Target, the flagellar protein FliJ from Ralstonia: MHADLRGFEYALEPLRQQRQWRLDKLLADLGSLQRDIARARAELDRLQARHREHAQAISDAIQRHFDMDVYRRGLHWLAGLRSQMLEQEAALETLLLKKEGMQKACVDAQQKLDVMERHRDDSIVDYVQAQSSRALAQADQDWIGRQGQMPAGASV

Starting design, an 85-residue minibinder: SSAAEEIRSRAESIARKFAKKGGAIAQSAIVLLPVLVVLEKVGADPEAIQRILSKLAKIAESDDDEAAFREVENEVIDLIDEASQ

The two are predicted to dock like this:
């Protein structure tokens, strides 16, 4: 912008602000959802690590001492951990689908704001042109007044 | 003795396949395979062990299938429970 915009008022400014607020809220909600996804991923990684550690502990026990009750309980614990991992994977999948939907909503809200921003830019151009026309008309009036002529309805 | 050596050799081969495959099923399967060798030593049915090894070999060569693997785990747990009687 290279003109004085003092006095400019965008007629649709309340709607533009509403669309800006809508986008800001969606972006904040998306940020919160991304943190939830990160937390769910971290929990899945923790379960995977626990399963690996438990599997290694059972393998080490086989090398030292045969105890069928230890093996039975160990295998049962490993199956339980895999069950928890499947549940966590399903929860993560649900959050990822939510993220996809929210990203589409952000794109839509951004596009609607861009339309308003373009319309505001066009309104600024119209305002600047009107301001220039008024300045030229005022200079013509000043020239006419200096020559002792009053404007008729012809050229102002 | 010959059945025992065949079971040990087959279990070791399947364990190597799971080690290359990776993942939670593979980690659990690597633990499960030595248990089958011990079960043979304590008198568990060699034919039951060979059927379980065949199922594990198929699982090692396919996409992860939790239901199929859980069925195999339950079969091994049943053998452990029988051996503990």
């Amino acid at each position: 912008m290279h003109a004085d915009l003092r006095g400019f008022e965008y007629a649709l400014e309340p709607l533009r602000q509403q669309r800006q607020w809508r986008l800001d809220k969606l972006l904040a909600d998306l940020g919160s959802l991304q943190r939830d996804i990160a937390r769910a991923r971290a929990e899945l990684d923790r379960l995977q690590a626990r399963h690996r550690e438990h599997a290694q502990a059972i393998s080490d026990a086989i090398q030292r001492h045969f105890d069928m009750d230890v093996y039975r309980r160990g295998l049962h614990w490993l199956a339980g951990l895999r069950s928890q991992m499947l549940e966590q994977e399903a929860a993560l999948e649900t959050l990822l689908l939510k993220k996809e939907g929210m990203q589409k909503a952000c794109v839509d809200a951004q596009q609607k704001l861009d339309v308003m921003e373009r319309h505001r830019d066009d309104s600024i151009v119209d305002y600047v042109q009107a301001q220039s026309s008024r300045a030229l008309a005022q200079a013509d009036q000043d020239w006419i007044g200096r020559q002792g002529q009053m404007p008729a309805g012809a050229s102002v | 003795s010959s059945a025992a050596e065949e079971i040990r050799s087959r279990a070791e081969s399947i364990a190597r396949k799971f080690a290359k495959k990776g993942g939670a099923i593979a980690q659990s399967a690597i633990v499960l395979l030595p248990v089958l060798v011990v079960l043979e030593k304590v008198g568990a049915d060699p034919e039951a062990i060979q059927r379980i090894l065949s199922k594990l070999a198929k699982i090692a060569e396919s996409d992860d299938d939790e239901a199929a693997f859980r069925e195999v785990e339950n079969e091994v747990i049943d053998l452990i429970d029988e051996a503990s009687q």

The site was a mostly helical stretch of the target from His51 to Leu86. Binder helix 2 ran from the target's His51 and Arg52 along a hydrophobic strip that included Ile58, Ile62, Phe66, Met68, Tyr71 and Leu75. Binder helix 4 faced the target's Arg72, Arg82 and Leu86. All structures and outcomes here were computed, and none was measured experimentally.

## Round 1: V42A and E66P

V42A in helix 2 and E66P in helix 4 were together predicted to destabilize the complex. Binder residue 42 only grazed the target's Met68, before and after. Pro66 kept the glutamate's contact with target Leu86 but lost its packing and salt bridge with Arg82. That loss was the likelier cause, though the mutations were not separated.

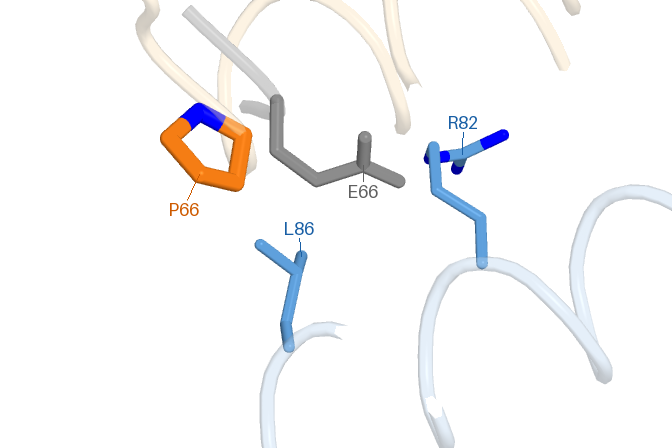
E66P near target Arg82 and Leu86, with the old side chain gray, the new one orange and target residues blue. These views use one predicted model apiece and draw its polar contacts as dashes; the text counts only contacts that most of the models share.

## Round 2: L32V and L39F

With L32V and L39F, both in helix 2, predicted binding was weaker. The binder's Leu32 had rested against target Leu75, and Leu39 against Met68. The shorter valine and bulkier phenylalanine made only glancing contacts. New packing from binder Val35 to target Phe66 and from binder Ile80 to target Tyr71 apparently did not compensate.

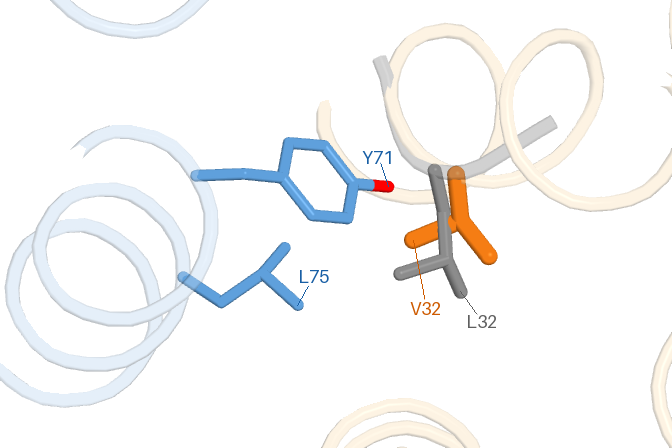
L32V beside the target's Tyr71 and Leu75.

## Round 3: E66L

E66L alone had a negative predicted effect. Leucine still met the target's Leu86 but lost Arg82, whose charge it could not pair with. Binder Ala24 also lost contact with Arg82, and binder Gln27 its hydrogen bond to target His51. Hydrophobic contact alone seemed insufficient at position 66.

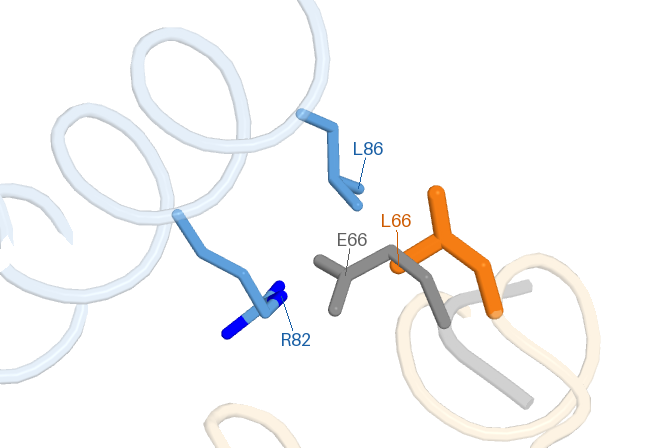
E66L with target Arg82 and Leu86.

## Round 4: F69L and E73K

The helix 4 pair F69L and E73K scored far below the starting design. The binder's Phe69 had lain against target Arg82, and Glu73 had formed a salt bridge with it. The variant could not be placed reliably on the target, so its contacts were unknown. Repulsion between lysine and arginine was a plausible cause, but the leucine may have contributed.

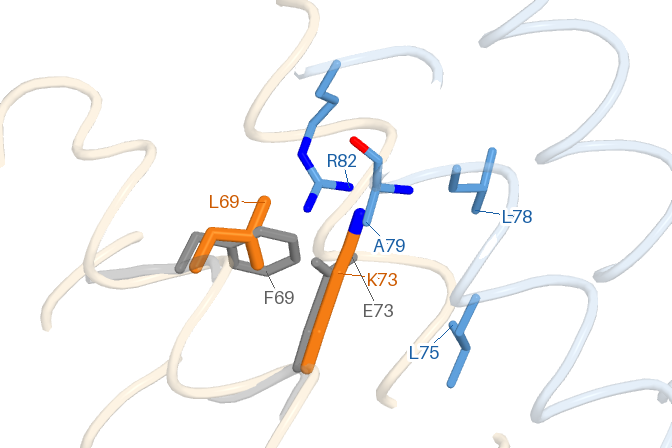
E73K and F69L laid onto the earlier design's pose, near target Leu75, Leu78, Ala79 and Arg82.

## Round 5: Q27Y and L39Y

Introducing Q27Y and L39Y into helix 2 weakened predicted binding. Binder Tyr27 lay against target His51 and Arg52 but lacked glutamine's hydrogen bond to the histidine. Binder Tyr39 traded target Met68 for Phe66. Elsewhere, binder Ile80 gained contact with target Tyr71, while binder Glu66 lost its packing against Arg82. As in round 2, an aromatic ring at 39 came with poorer Met68 contact, though neither round isolated it.

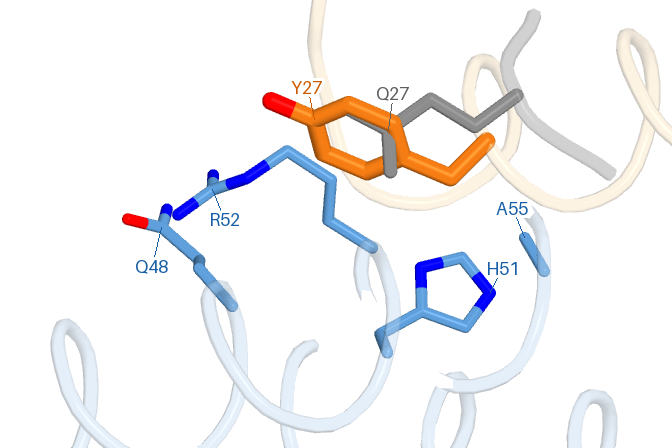
Q27Y among the target's Gln48, His51, Arg52 and Ala55.

## Round 6: E66N and D81P

E66N and D81P, in helix 4, left predicted binding essentially unchanged. Binder Asn66 replaced the salt bridge to target Arg82 with a hydrogen bond and stayed against Leu86. Binder Pro81 gave up the salt bridge to target Arg72 but met Met68, and the backbone at 80 and 81 hydrogen-bonded to Arg72. Binder Val35 lost target Tyr71. Gains and losses may have cancelled, and the starting design was kept.

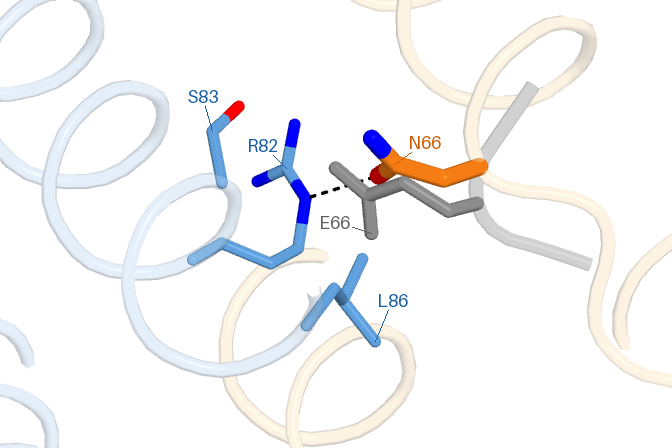
E66N near target Arg82, Ser83 and Leu86.

## Round 7: S28A and E66D

The predicted effect of S28A with E66D was negative. Without its hydroxyl, binder residue 28 lost its hydrogen bonds to target His51 and Arg82. Binder Asp66 kept the Arg82 salt bridge and Leu86 contact, but this shorter acid no longer packed along the arginine. Either loss could have outweighed a new hydrogen bond from binder Arg70 to target Ser83.

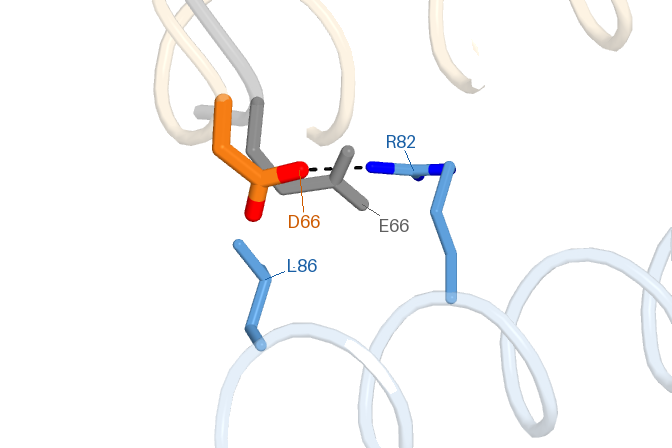
E66D beside the target's Arg82 and Leu86.

## Round 8: Q27E and F69M

Q27E in helix 2 and F69M in helix 4 were predicted to stabilize the complex, and both were carried forward. Binder Glu27 retained the hydrogen bond to target His51 and the packing against Arg52, adding a salt bridge to that arginine. Binder Met69 only brushed target Arg82, where phenylalanine had made fuller contact. The new charge pair was the more evident explanation, though it was not tested alone.

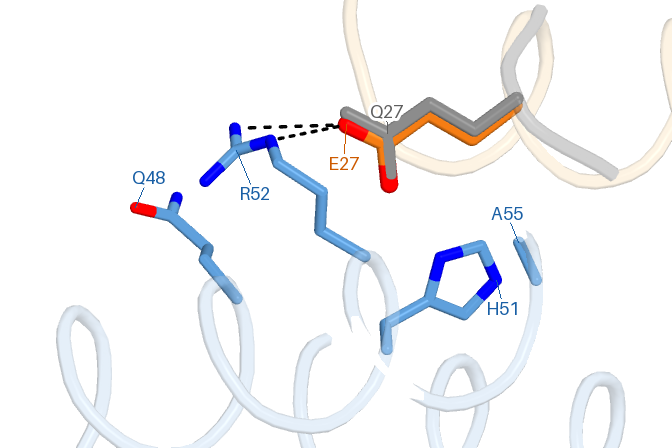
Q27E with target Gln48, His51, Arg52 and Ala55.

## Round 9: I25V and E66D

Combining I25V with E66D gave a variant that scored below the best design so far. Binder residue 25, in helix 2, was marginal to target Arg82 in either form. Asp66 again kept the salt bridge without packing against the arginine. Binder Met69 gained contact with Arg82, while binder Ala24 lost target His51. Both aspartate variants thus hinted that glutamate's length mattered along with its charge.

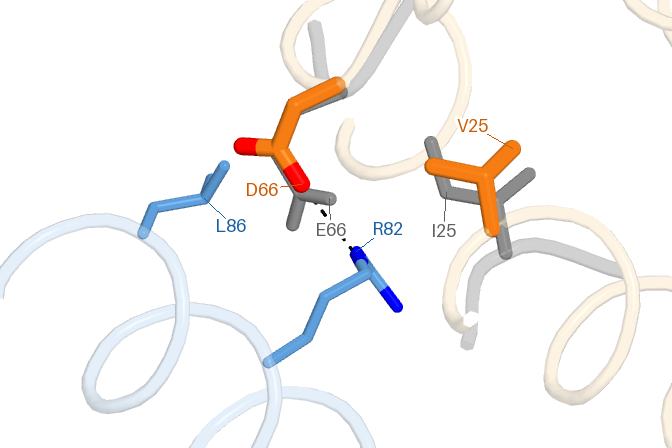
E66D and I25V near the target's Arg82 and Leu86.

## Round 10: V31L and I77D

V31L in helix 2 and I77D in helix 4 were predicted to destabilize the complex. Binder Leu31 added target Ser59 and Leu75 to valine's partners, Ala55 and Ile58. Where isoleucine had leaned on target Arg72 and His76, binder Asp77 formed a salt bridge and a hydrogen bond, respectively. Binder Val35 also reached target Met68. These gains did not explain the result; crowding or partial burial of a charge might have been responsible.

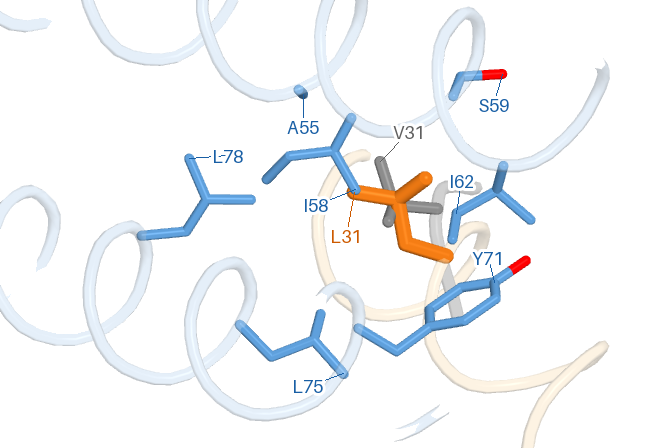
V31L amid target Ala55, Ile58, Ser59, Ile62, Tyr71, Leu75 and Leu78.

## Round 11: V35I

Predicted binding was stronger with V35I, which joined the best design so far. In helix 2, the binder's valine had sat against target Ile62 and Tyr71. Isoleucine kept both and also reached Leu75. Its extra carbon probably filled the hydrophobic strip better while preserving a β-branched shape.

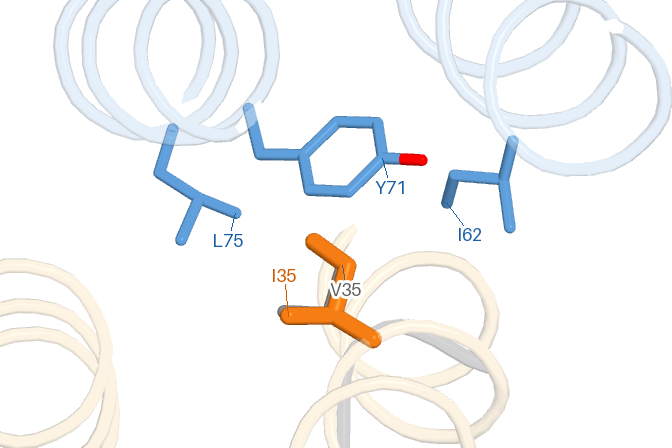
V35I with the target's Ile62, Tyr71 and Leu75.

## Round 12: A24P

A24P made no appreciable predicted difference and was not kept. In helix 2, proline met the same target residues as alanine: His51, Arg82 and Met85. Binder Ser84 lost a hydrogen bond to target Arg72, with little apparent cost. Either compact, nonpolar residue seemed to fit.

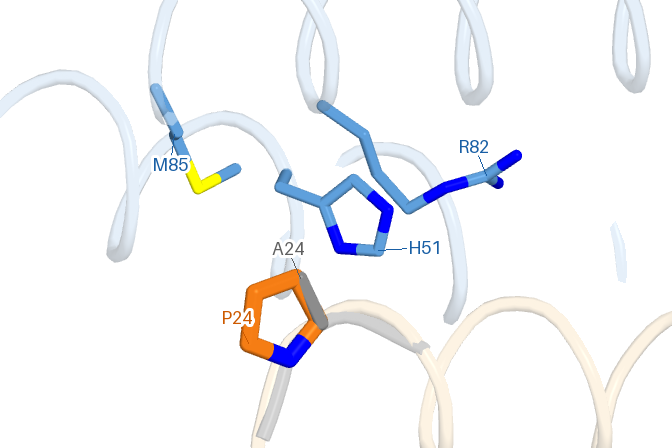
A24P beside target His51, Arg82 and Met85.

## Round 13: I77T

I77T scored about level with the best design so far, so isoleucine stayed. Binder Ile77 had contacted target Leu75 and His76 in that model, whereas the smaller, more polar threonine met Arg72. Binder Val38 and Val42 also lost target Phe66. The neutral result suggested that position 77 did not require a large hydrophobic side chain.

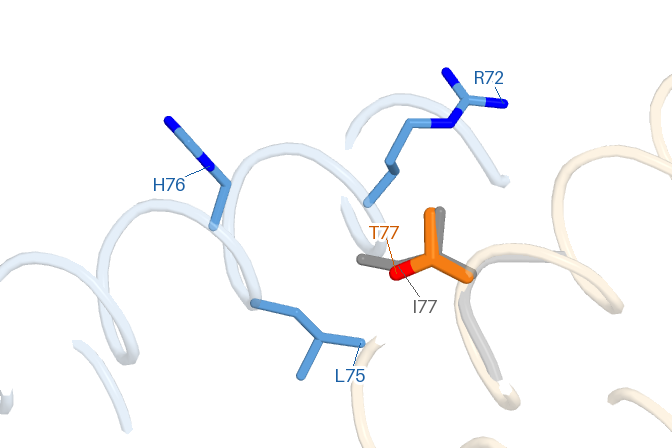
I77T near the target's Arg72, Leu75 and His76.

## Round 14: E73P

For E73P, the predicted effect was negative. Binder residue 73 lost its salt bridge to target Arg82 and only skimmed Leu75. The binder also lost hydrogen bonds from Ser28 to Arg82 and from Ser84 to Arg72, plus Arg70's contact with target Ala79, while Ile77 regained Arg72. The missing charge probably mattered, although proline could also have strained helix 4.

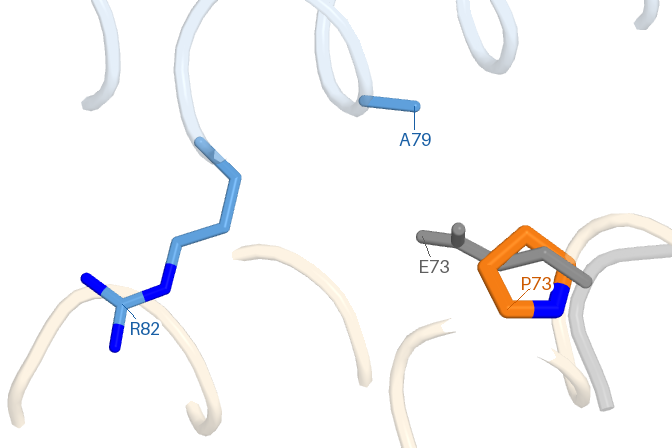
E73P with target Ala79 and Arg82.

## Round 15: E66T

E66T on its own weakened predicted binding. Like leucine in round 3, the binder's threonine kept target Leu86 and lost Arg82. Although polar, it was uncharged and probably too short to engage the arginine.

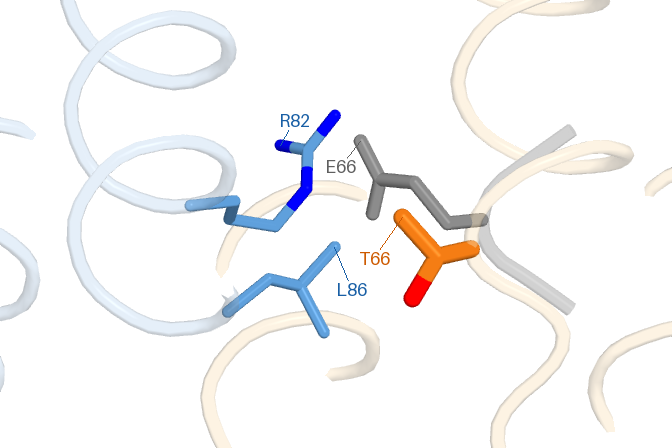
E66T near the target's Arg82 and Leu86.

## Round 16: E66V and E73Q

Together, E66V and E73Q scored below the best design so far. Both binder salt bridges to target Arg82 disappeared, and Val66 scarcely reached Leu86. Binder Gln73 hydrogen-bonded to Arg82 and the target's Leu75 backbone. Binder Arg70 gained a hydrogen bond to target Ser83, while binder Val31 lost target Leu78. Neutral hydrogen bonds apparently could not make up for these losses.

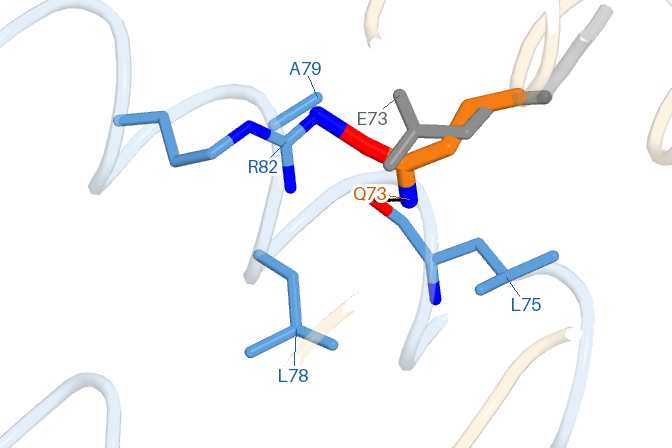
E73Q among target Leu75, Leu78, Ala79 and Arg82.

## Round 17: S28T and P34K

S28T and P34K, in helix 2, had a positive predicted effect, and both were kept. Binder Thr28 preserved serine's hydrogen bonds to target His51 and Arg82. Binder Lys34 retained proline's contact with target Ile62 and added packing and a hydrogen bond with Ser59. Binder Arg70 gained hydrogen bonds to target Ser83 and the Ala79 backbone, while binder Val31 lost target Leu78 and binder Ile77 lost Leu75 and His76. Lysine's reach, or a more regular helix without proline, may have helped, but neither mutation was isolated.

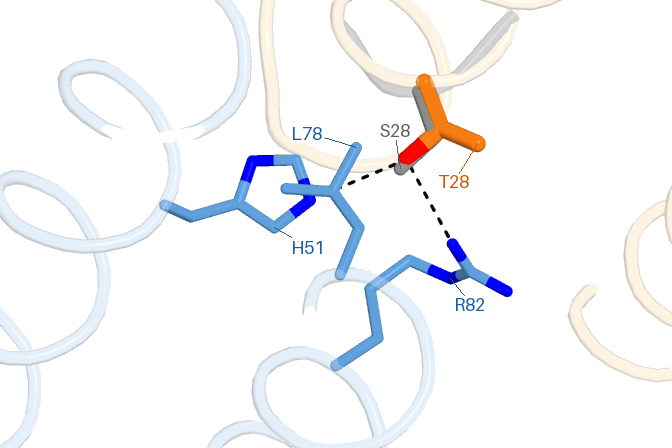
S28T beside the target's His51, Leu78 and Arg82.

## The resulting design

The best design overall carried Q27E, S28T, P34K, V35I and F69M. It scored far above the start, with a confidently predicted interface.

Final sequence: SSAAEEIRSRAESIARKFAKKGGAIAETAIVLLKILVVLEKVGADPEAIQRILSKLAKIAESDDDEAAMREVENEVIDLIDEASQ

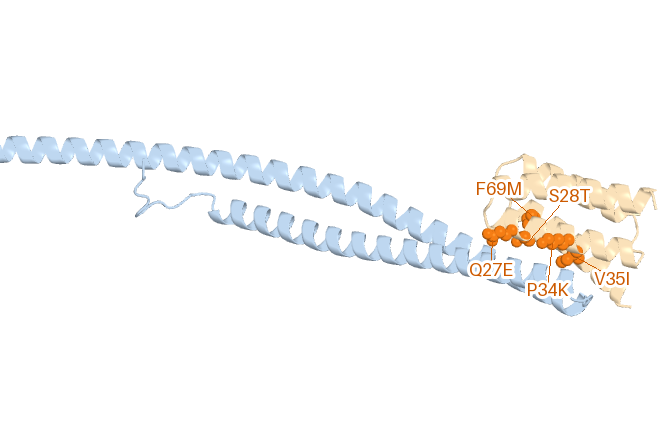
The whole final complex, with the target pale blue, the binder pale orange and side chains that differ from the start as orange spheres.

## What the target wants

The predictions favored surrounding target Arg82 with glutamates at binder positions 66 and 73 and a small hydroxyl side chain at 28. They also favored an acid at 27, facing target His51 and Arg52, and lysine at 34, reaching Ser59 and Ile62. The evidence for 27, 28 and 34 came from paired mutations.

Along the target's hydrophobic strip, the favored binder residues were aliphatic: valine at 31, leucine at 32 and 39, and isoleucine at 35, the only gain traced to a single mutation. Binder Val38 and Val42 covered target Phe66, and binder Ile80 covered Met68. Position 24 tolerated proline and 77 threonine, while Asp81's salt bridge to target Arg72 was replaceable in one paired variant.

The predictions argued against nonpolar residues or threonine at 66, and against proline at 73. Paired mutations also cautioned against aspartate at 66, aromatic rings at 39 and especially lysine at 73. Extra contacts alone did not guarantee stronger predicted binding.